# Mutating a nanobody against a response regulator receiver domain

The target was a response regulator receiver domain-containing protein from Pseudomonadota.

Target sequence: MIGKMATKKILIVDDNEEVRNLIFLSLNMMSYDLYQAGDSDQATSQFEKQLPDLVVLDIMLPGDKSGLDLCAEFKKNGKHNCKIILLSAMSQPADISKGYDAGADAYITKPFSPMALIREIHKLAR

Starting nanobody (numbered sequentially along the chain): EVQLVESGGGQVETGGSLRLSCQASGSLSSLYRMAWFRQRPGKEREFVATIVISDGRTTYGSSVKGRFTISRDNAKSTVYLQMNSLKPEDTAVYYCYANYGFSESWGQGTQVTVSS

Folding the sequences together gives this model.
């Protein structure tokens, strides 16, 4: 039923260019449209412009909004059903609970394997 | 695993200056970025300033731009935050941050208190 439907759009938000590029290359062989942002302002701009189906979102970003702030805003203001994966070094149950309270669909703690992230992307983007 | 140790916090009057230091346990060249975040009373951690290690590019939060300067000393594996024209709203615990590959590290935090 879905084979030739619109390509899923994934926005990758992380301040580390090398991490973003590795994730991009790992996903580029798949049937996704990929977008990148390195700070909270770029993330907001790309979200509004591209209307992504899934956002990979680092919590500790340069800029005036954290990834938790952006997660809540994207879930509240999204006109589409957007999935959000949060990335964070904060691994205590209370920290993870804050991520899900902000609307995250998954929470991956740092350090993370690229393969684990890619598996979660495939799971949520189907 | 990179360890980060902050120092230089303290109490200062409004309009004063303070310099924070953060020493990393290894060479800075192994890191992508170092940064300062702060947590003001009753607030979540917020971004203050960052420096990309490879080229020295800096970015500042809007509330500190023009007053704070991030810098580094590669020989000492240390990043600094020069804080000028301090205001009571700059009172916070300041945290050093580094990211490298798929990992990040945080310091223990250092208290800065700006009195009226």
């Amino acid at each position: 039923m879905i084979g030739k439907m619109a390509t899923k759009k994934i926005l990758i938000v992380d301040d580390n260019e090398e991490v973003r590029n590795l994730i991009f290359l790992s996903l580029n062989m798949m049937s996704y449209d990929l977008y990148q942002a390195g700070d909270s302002d770029q993330a907001t701009s790309q979200f509004e412009k591209q209307l992504p189906d899934l956002v990979v979102l680092d919590i500790m970003l340069p800029g005036d909004k954290s990834g938790l702030d952006l997660c809540a805003e994207f879930k509240k203001n999204g006109k589409h059903n957007c999935k959000i994966i949060l990335l964070s070094a904060m691994s205590q149950p209370a920290d993870i609970s804050k991520g899900y309270d902000a609307g995250a669909d998954a929470y991956i703690t740092k350090p993370f394997s690229p393969m684990a992230l890619i598996r979660e992307i495939h799971k949520l983007a189907r | 695993e990179v360890q980060l140790v902050e120092s230089g916090g303290g109490q200062v009057e409004t309009g004063g200056s303070l310099r924070l230091s953060c020493q990393a346990s290894g060479s800075l060249s192994s890191l992508y970025r170092m940064a300062w975040f702060r947590q003001r009373p009753g607030k979540e951690r917020e971004f203050v300033a960052t420096i990309v290690i490879s080229d020295g590019r800096t970015t500042y939060g809007s509330s500190v731009k023009g007053r704070f300067t991030i810098s580094r000393d590669n020989a000492k594996s240390t990043v600094y935050l020069q804080m000028n024209s301090l205001k009571p709203e700059d009172t916070a615990v300041y945290y050093c941050y580094a990211n490298y590959g798929f990992s990040e590290s945080w310091g223990q935090g250092t208290q800065v208190t700006v009195s009226s």

All structures and changes in binding described here were computed, and none was checked by measurement.

(1) The first variant carried Tyr97→Gln, at the base of the binder's CDR3, where the tyrosine grazed the target's Asp15, Met60 and Lys110. Introduced into the starting design, the mutation produced a predicted loss in binding. No reliable pose emerged, and such faint original contacts offered little explanation. The starting design remained the current lead.

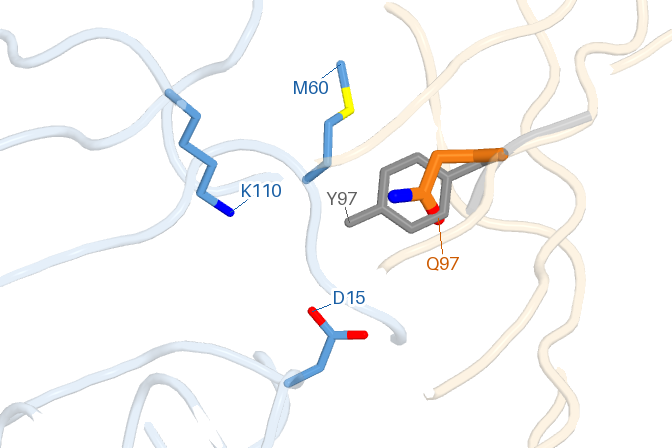
Tyr97→Gln beside target Asp15, Met60 and Lys110, with the old side chain gray, the new one orange and the target's residues blue. In every panel, a dashed line is a polar contact in that particular model; the text goes by what most predictions agree on, which may be fewer bonds.

(2) Gly101→Leu and Ser103→Ile were made together in CDR3. The glycine had brushed the target's Asn16 and Val19, and the serine had brushed its Pro111. The prediction for the pair was a large loss in binding, and both were discarded. The variant could not be placed confidently on the target. Branched hydrophobic side chains may have crowded the loop, although the mutations could not be judged separately.

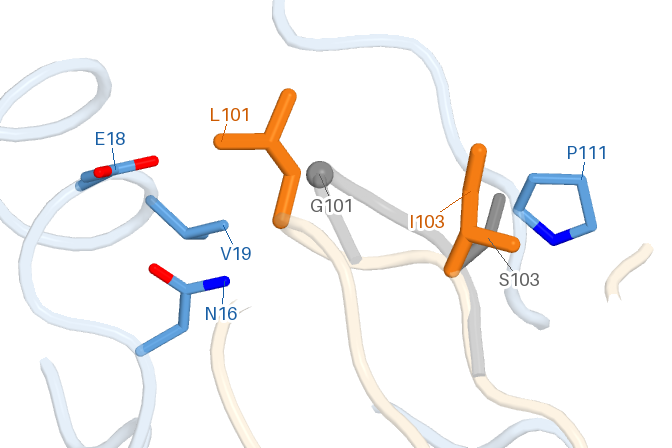
Gly101→Leu and Ser103→Ile, with the variant laid onto the earlier design's pose, near target Asn16, Glu18, Val19 and Pro111.

(3) Gly101→Ile was next combined with Phe102→Tyr. Beside the lightly touching glycine, the binder's Phe102 lay against a hydrophobic patch formed by the target's Val19, Leu22, Phe112 and Pro114. The effect on predicted binding was strongly detrimental, and the current lead was unchanged. No dependable pose was found. A hydroxyl is costly to bury among nonpolar groups, which may have counted against tyrosine, but the isoleucine could equally have been responsible.

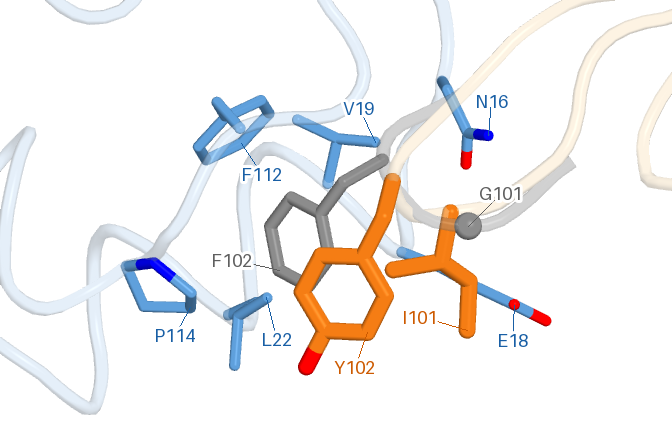
Gly101→Ile and Phe102→Tyr near target Asn16, Val19, Leu22, Phe112 and Pro114.

(4) Gly101→Ser alone added a small polar side chain where the binder skimmed the target's Asn16 and Val19. Predicted affinity showed no real departure from the current lead, so glycine stayed. Serine made the same light contacts, suggesting that the position could accept a side chain but that this one reached nothing useful.

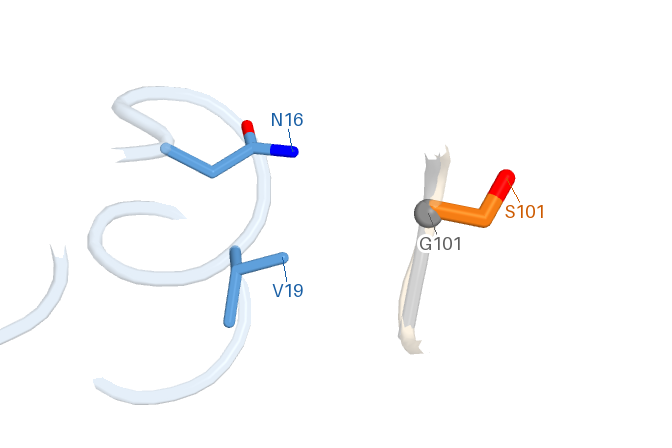
Gly101→Ser beside target Asn16 and Val19.

(5) This variant combined Arg57→Leu in CDR2 with Phe102→Gly and Ser103→Lys in CDR3. Arg57 had formed a salt bridge with the target's Glu17, Phe102 had covered the hydrophobic patch, and Ser103 had lain at the edge of target Pro111. Together the mutations produced a large predicted loss in binding and were dropped. The pose became uncertain. Leucine cannot form a salt bridge and glycine has no side chain to bury, so either loss could have contributed, as could the added lysine.

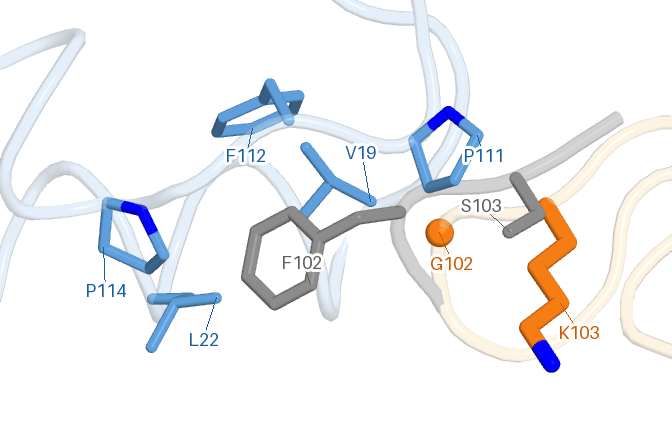
Phe102→Gly and Ser103→Lys near target Val19, Leu22, Pro111, Phe112 and Pro114.

(6) Tyr97→Phe and Phe102→Tyr removed a hydroxyl from one CDR3 ring and added it to another. The first ring had only grazed the target's Asp15, Met60 and Lys110, whereas the second sat on the hydrophobic patch. The computed verdict was a large loss in binding, and neither mutation was kept. Again there was no trustworthy pose. Tyr102 was shared with variant 3, which strengthened the suspicion that the patch disfavored a polar group, without proving it.

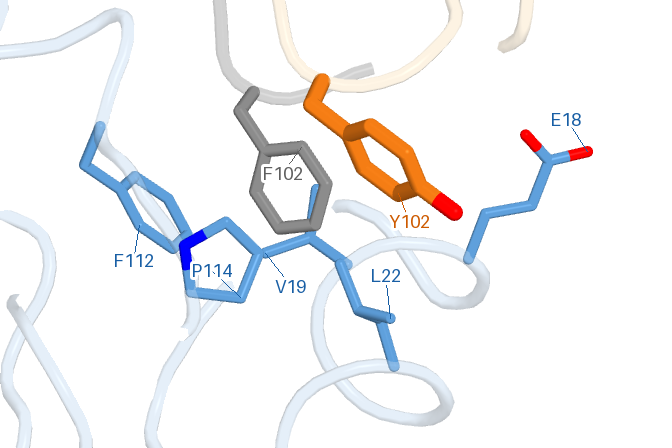
Phe102→Tyr among target Glu18, Val19, Leu22, Phe112 and Pro114.

(7) Gly101→Val, Phe102→Trp and Ser103→Asp replaced the residue on the hydrophobic patch along with its neighbors, which lightly touched the target's Asn16, Val19 and Pro111. The effect on predicted binding was severely detrimental, leaving the starting design in the lead. No convincing complex was modelled. The larger indole may have fitted the patch poorly, or the β-branched valine may have strained the loop.

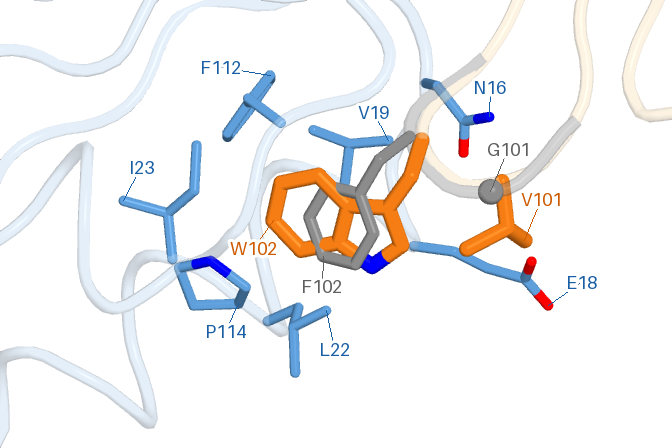
Gly101→Val and Phe102→Trp near target Asn16, Val19, Leu22, Ile23, Phe112 and Pro114.

(8) Asn99→Gly, Tyr100→Leu and Gly101→Lys rewrote the stretch of CDR3 preceding Phe102. Asn99 had hydrogen-bonded to the target's Asp15, Tyr100 had no persistent contact, and Gly101 had brushed target Asn16 and Val19. Predicted affinity improved, and this variant became the current lead. Gly99 made no lasting contact, Leu100 grazed target Asn16, and Lys101 lightly touched target Asn16, Glu18 and Val19. Elsewhere, the binder's Tyr32 gained a hydrogen bond to target Asp15, its Phe102 formed a main-chain hydrogen bond with the backbone of target Phe112, and its Ser103 settled against target Pro111. The benefit may therefore have come from a better-seated loop, with a positive charge near an acidic surface, though no single mutation could be credited.

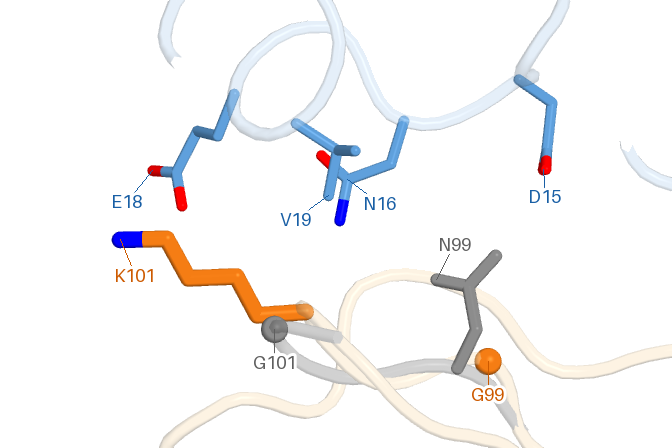
Asn99→Gly and Gly101→Lys near target Asp15, Asn16, Glu18 and Val19.

(9) Tyr97→Gln was tested again in the rewritten CDR3, where the tyrosine grazed only the target's Met60. Introduced into the current lead, it produced a large predicted gain in binding and was carried forward. Glutamine touched Met60 just as lightly, so the contacts did not explain the gain. The same mutation had been unfavorable in variant 1, and its value evidently depended on the surrounding loop.

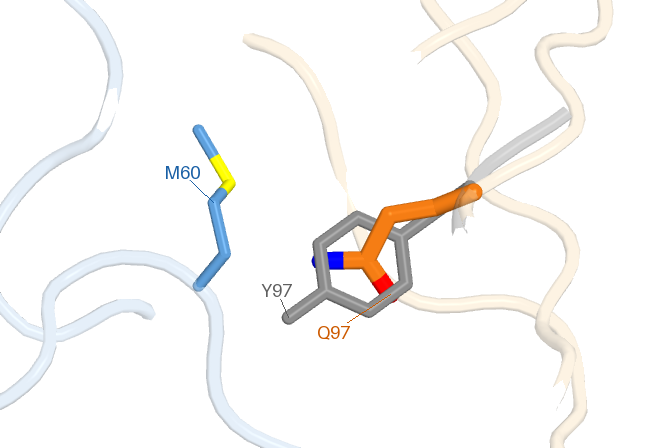
Tyr97→Gln beside target Met60.

(10) Leu31→Phe in CDR1 was paired with Ser103→Asp in CDR3. The leucine had no regular contact with the target, while the serine rested on target Pro111. The prediction was a gain in binding, and both mutations entered the current lead. Phe31 also stayed clear of the target, Asp103 kept the contact with Pro111, and the binder's Arg33 gained a hydrogen bond to the backbone of target Met60. A small adjustment of CDR1 may have helped, as may an acidic group in the vicinity of target Lys110. Asp103 had also appeared in variant 7, so that loss probably owed more to its companions or to the earlier loop.

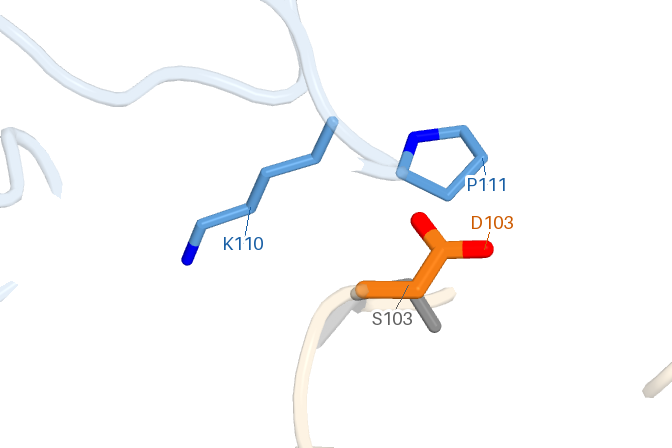
Ser103→Asp near target Lys110 and Pro111.

(11) Tyr32→Asp and Arg33→Lys in CDR1 were combined with the reversion Gln97→Tyr. Tyr32 had lain against the target's Asp15 and Asn16 and hydrogen-bonded to Asp15. Arg33 had packed and formed a salt bridge with that same aspartate while bonding to the backbone of target Met60, which Gln97 grazed. The effect on predicted binding was strongly detrimental, and the variant was set aside. It had no reliable pose. Asp32 would bring negative charge to an acidic loop, lysine cannot match arginine's spread of hydrogen bonds, and the reversion undid the gain of variant 9, so each was a plausible cause.

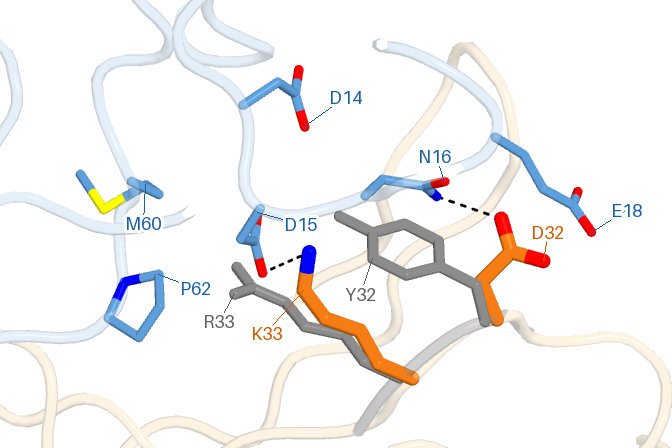
Tyr32→Asp and Arg33→Lys near target Asp14, Asp15, Asn16, Met60 and Pro62.

(12) Tyr32→Arg alone put a positive charge in place of the ring that contacted the target's Asp15 and Asn16. Predicted affinity fell far below that of the current lead, and tyrosine was retained. Arg32 packed against and hydrogen-bonded to Asn16 but no longer engaged Asp15. The backbones of binder Leu100 and Lys101 also bonded to Asn16, and framework Glu44 reached target Leu68. However, binder Arg33 lost its packing on Asp15 and its bond to the Met60 backbone, and binder Phe102 lost contact with target Val19. The new interactions apparently did not compensate for loosening these central ones.

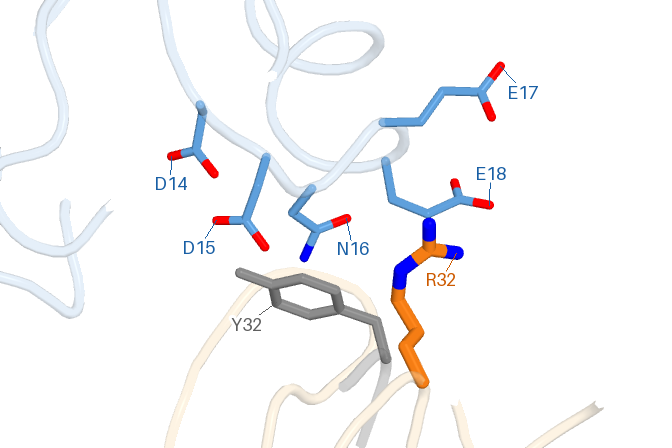
Tyr32→Arg near target Asp14, Asp15, Asn16, Glu17 and Glu18.

(13) Tyr32→Gln offered a neutral amide at the same position, where tyrosine bonded to the target's Asp15 and lay along Asn16. Introduced into the current lead, it produced a large predicted loss in binding and was rejected. Gln32 packed against target Asn16 and Glu18 and hydrogen-bonded to Glu18, while the backbone of binder Leu100 bonded to Asn16. As with arginine, position 32 let go of Asp15, and binder Arg33 lost its bond to the backbone of target Met60. These single mutations suggested that tyrosine both gripped Asp15 and helped to position its neighbor.

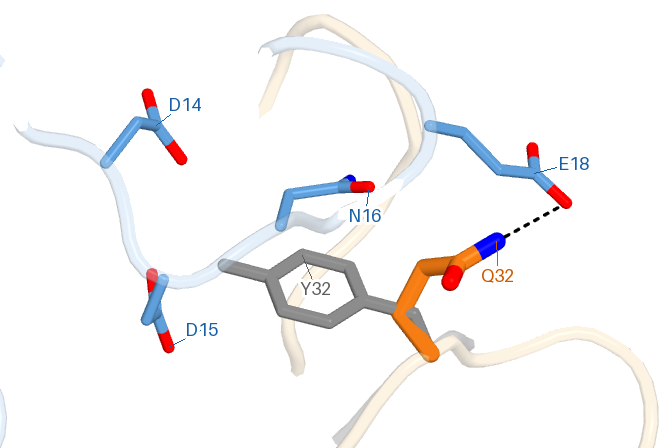
Tyr32→Gln near target Asp14, Asp15, Asn16 and Glu18.

(14) Arg33→Tyr, Thr50→Ile and Asp103→Asn altered all three CDRs. Arg33 had linked the target's Asp15 and Met60, Thr50 had skimmed target Pro62, and Asp103 had rested on target Pro111. The computed outcome was a large loss in binding, so the current lead stood. The nanobody adopted a different pose. Tyr33 packed against target Met29, Pro114 and Met115 and bonded to the Met115 backbone, Ile50 met target Leu22 and Pro114, and Asn103 brushed target Met115 and Arg119. Losing the salt bridge to Asp15 may have released the original orientation, although that mutation was not isolated.

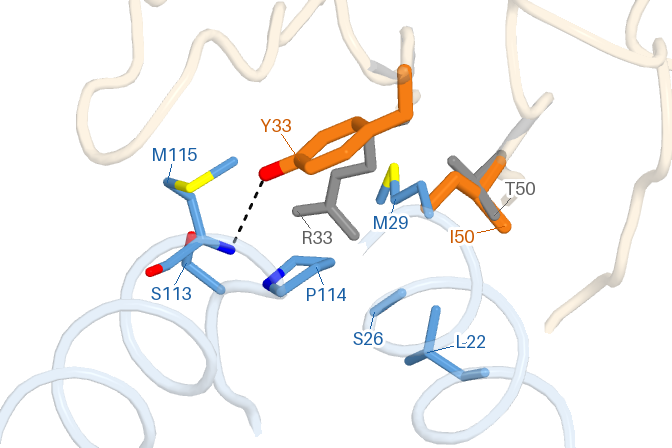
Arg33→Tyr and Thr50→Ile, with the old binder laid onto the new pose, near target Leu22, Met29, Pro114 and Met115.

(15) Tyr32→Lys and Arg33→Phe reversed the order of aromatic and basic residues in the CDR1 pair that held the target's Asp15 and also touched its Asn16 and Met60. The effect on predicted binding was sharply detrimental, and the pair was not adopted. No pose could be assigned with confidence. Net charge was preserved, so the placement of the ring and the charge probably mattered more than their mere presence.

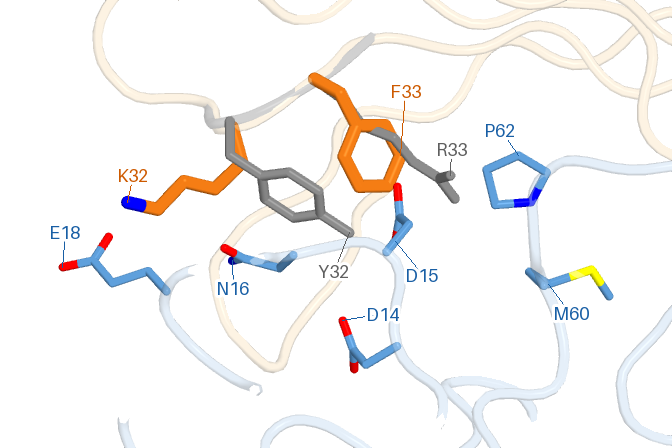
Tyr32→Lys and Arg33→Phe, with the variant laid onto the earlier design's pose, near target Asp15, Asn16, Met60 and Pro62.

(16) Phe102→Ile, Asp103→Trp and Glu104→Ile changed the far side of CDR3. Phe102 had covered the hydrophobic patch and bonded to the backbone of target Phe112, and Asp103 had contacted target Pro111. Glu104 had packed against target Ala89 and Lys110, forming a salt bridge with the lysine despite lying near the like-charged target Asp58. Predicted affinity declined steeply, and the mutations were discarded. The model gave no dependable pose. Any relief of repulsion from Asp58 was presumably outweighed by losing the ring and the salt bridge, or by the bulk of tryptophan.

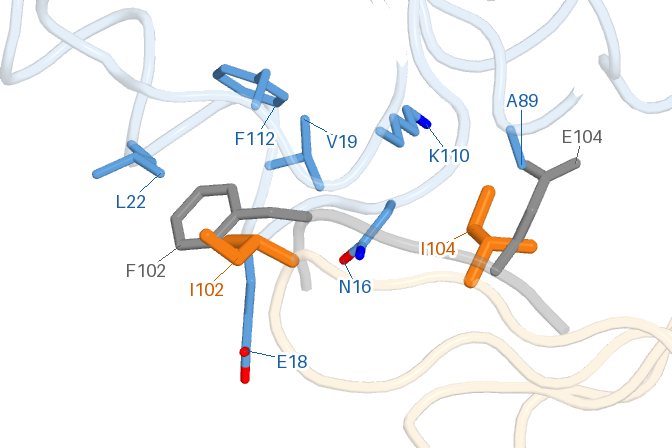
Phe102→Ile and Glu104→Ile near target Val19, Leu22, Ala89, Lys110 and Phe112.

(17) Leu100→Tyr, Lys101→Gly and Asp103→Ser restored starting residues in CDR3. In the current lead, Leu100 grazed the target's Asn16, Lys101 by now packed and formed a salt bridge with target Glu18, and Asp103 rested on target Pro111. The reversions produced a large predicted loss in binding and were not kept. Tyr100 made no persistent contact, Gly101 offered only a backbone hydrogen bond to Asn16, and Ser103 merely brushed Pro111. The missing salt bridge and looser packing were likely contributors, though their shares could not be separated.

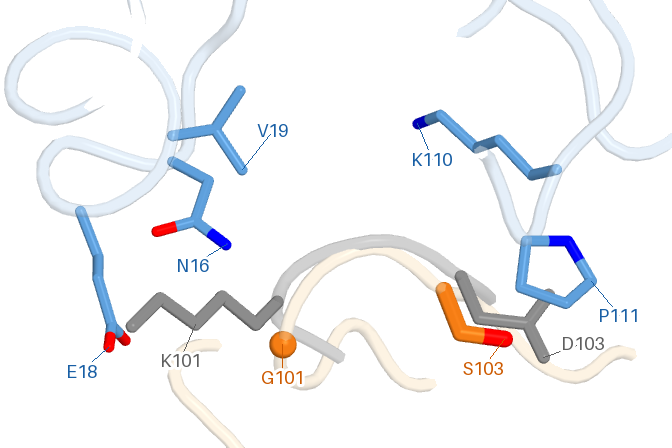
Lys101→Gly and Asp103→Ser near target Asn16, Glu18, Val19, Lys110 and Pro111.

The best design overall was variant 10, carrying Leu31→Phe, Tyr97→Gln, Asn99→Gly, Tyr100→Leu, Gly101→Lys and Ser103→Asp. Its interface was modelled with confidence, and it was predicted to bind far better than the starting design.

Final sequence: EVQLVESGGGQVETGGSLRLSCQASGSLSSFYRMAWFRQRPGKEREFVATIVISDGRTTYGSSVKGRFTISRDNAKSTVYLQMNSLKPEDTAVYYCQAGLKFDESWGQGTQVTVSS

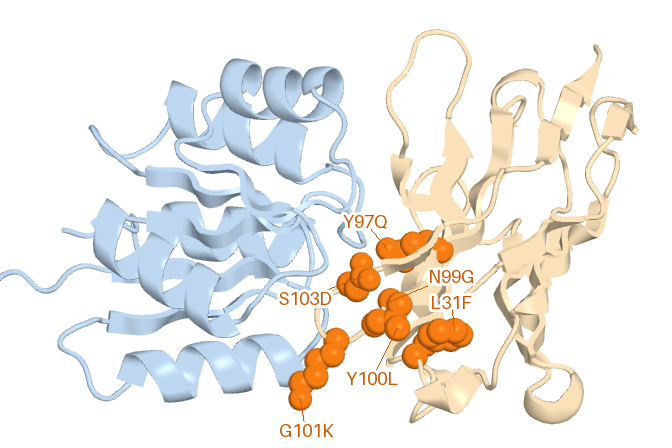
The whole final complex, with the target pale blue, the binder pale orange and the side chains that differ from the start as orange spheres.

The predictions favored a binder that held both the target's acidic Asp15 loop and its hydrophobic patch. At the loop, they favored tyrosine at binder position 32 and arginine at 33, both engaging Asp15. On the patch of Val19, Leu22, Phe112 and Pro114, they favored phenylalanine at 102, although its replacements were never tested alone. Around that ring, the preferred CDR3 had a basic residue at 101 for target Glu18, a small acidic residue at 103 against target Pro111, and glutamate at 104 for target Lys110. Glutamine at 97 was favored only once Gly99, Leu100 and Lys101 were present.

The framework supplied further modelled contacts, none tested by mutation. Binder Phe37 and Trp106 packed against target Met60, Phe47 against Pro62 and Gly63, and Arg45 against Met90, while binder Glu44 paired with target Lys98 and Ser62 bonded to target Asp64. The predictions argued against replacing Tyr32, even with a residue offering new hydrogen bonds, and more tentatively against altering Arg33 or Phe102 or placing branched hydrophobic side chains beside Phe102.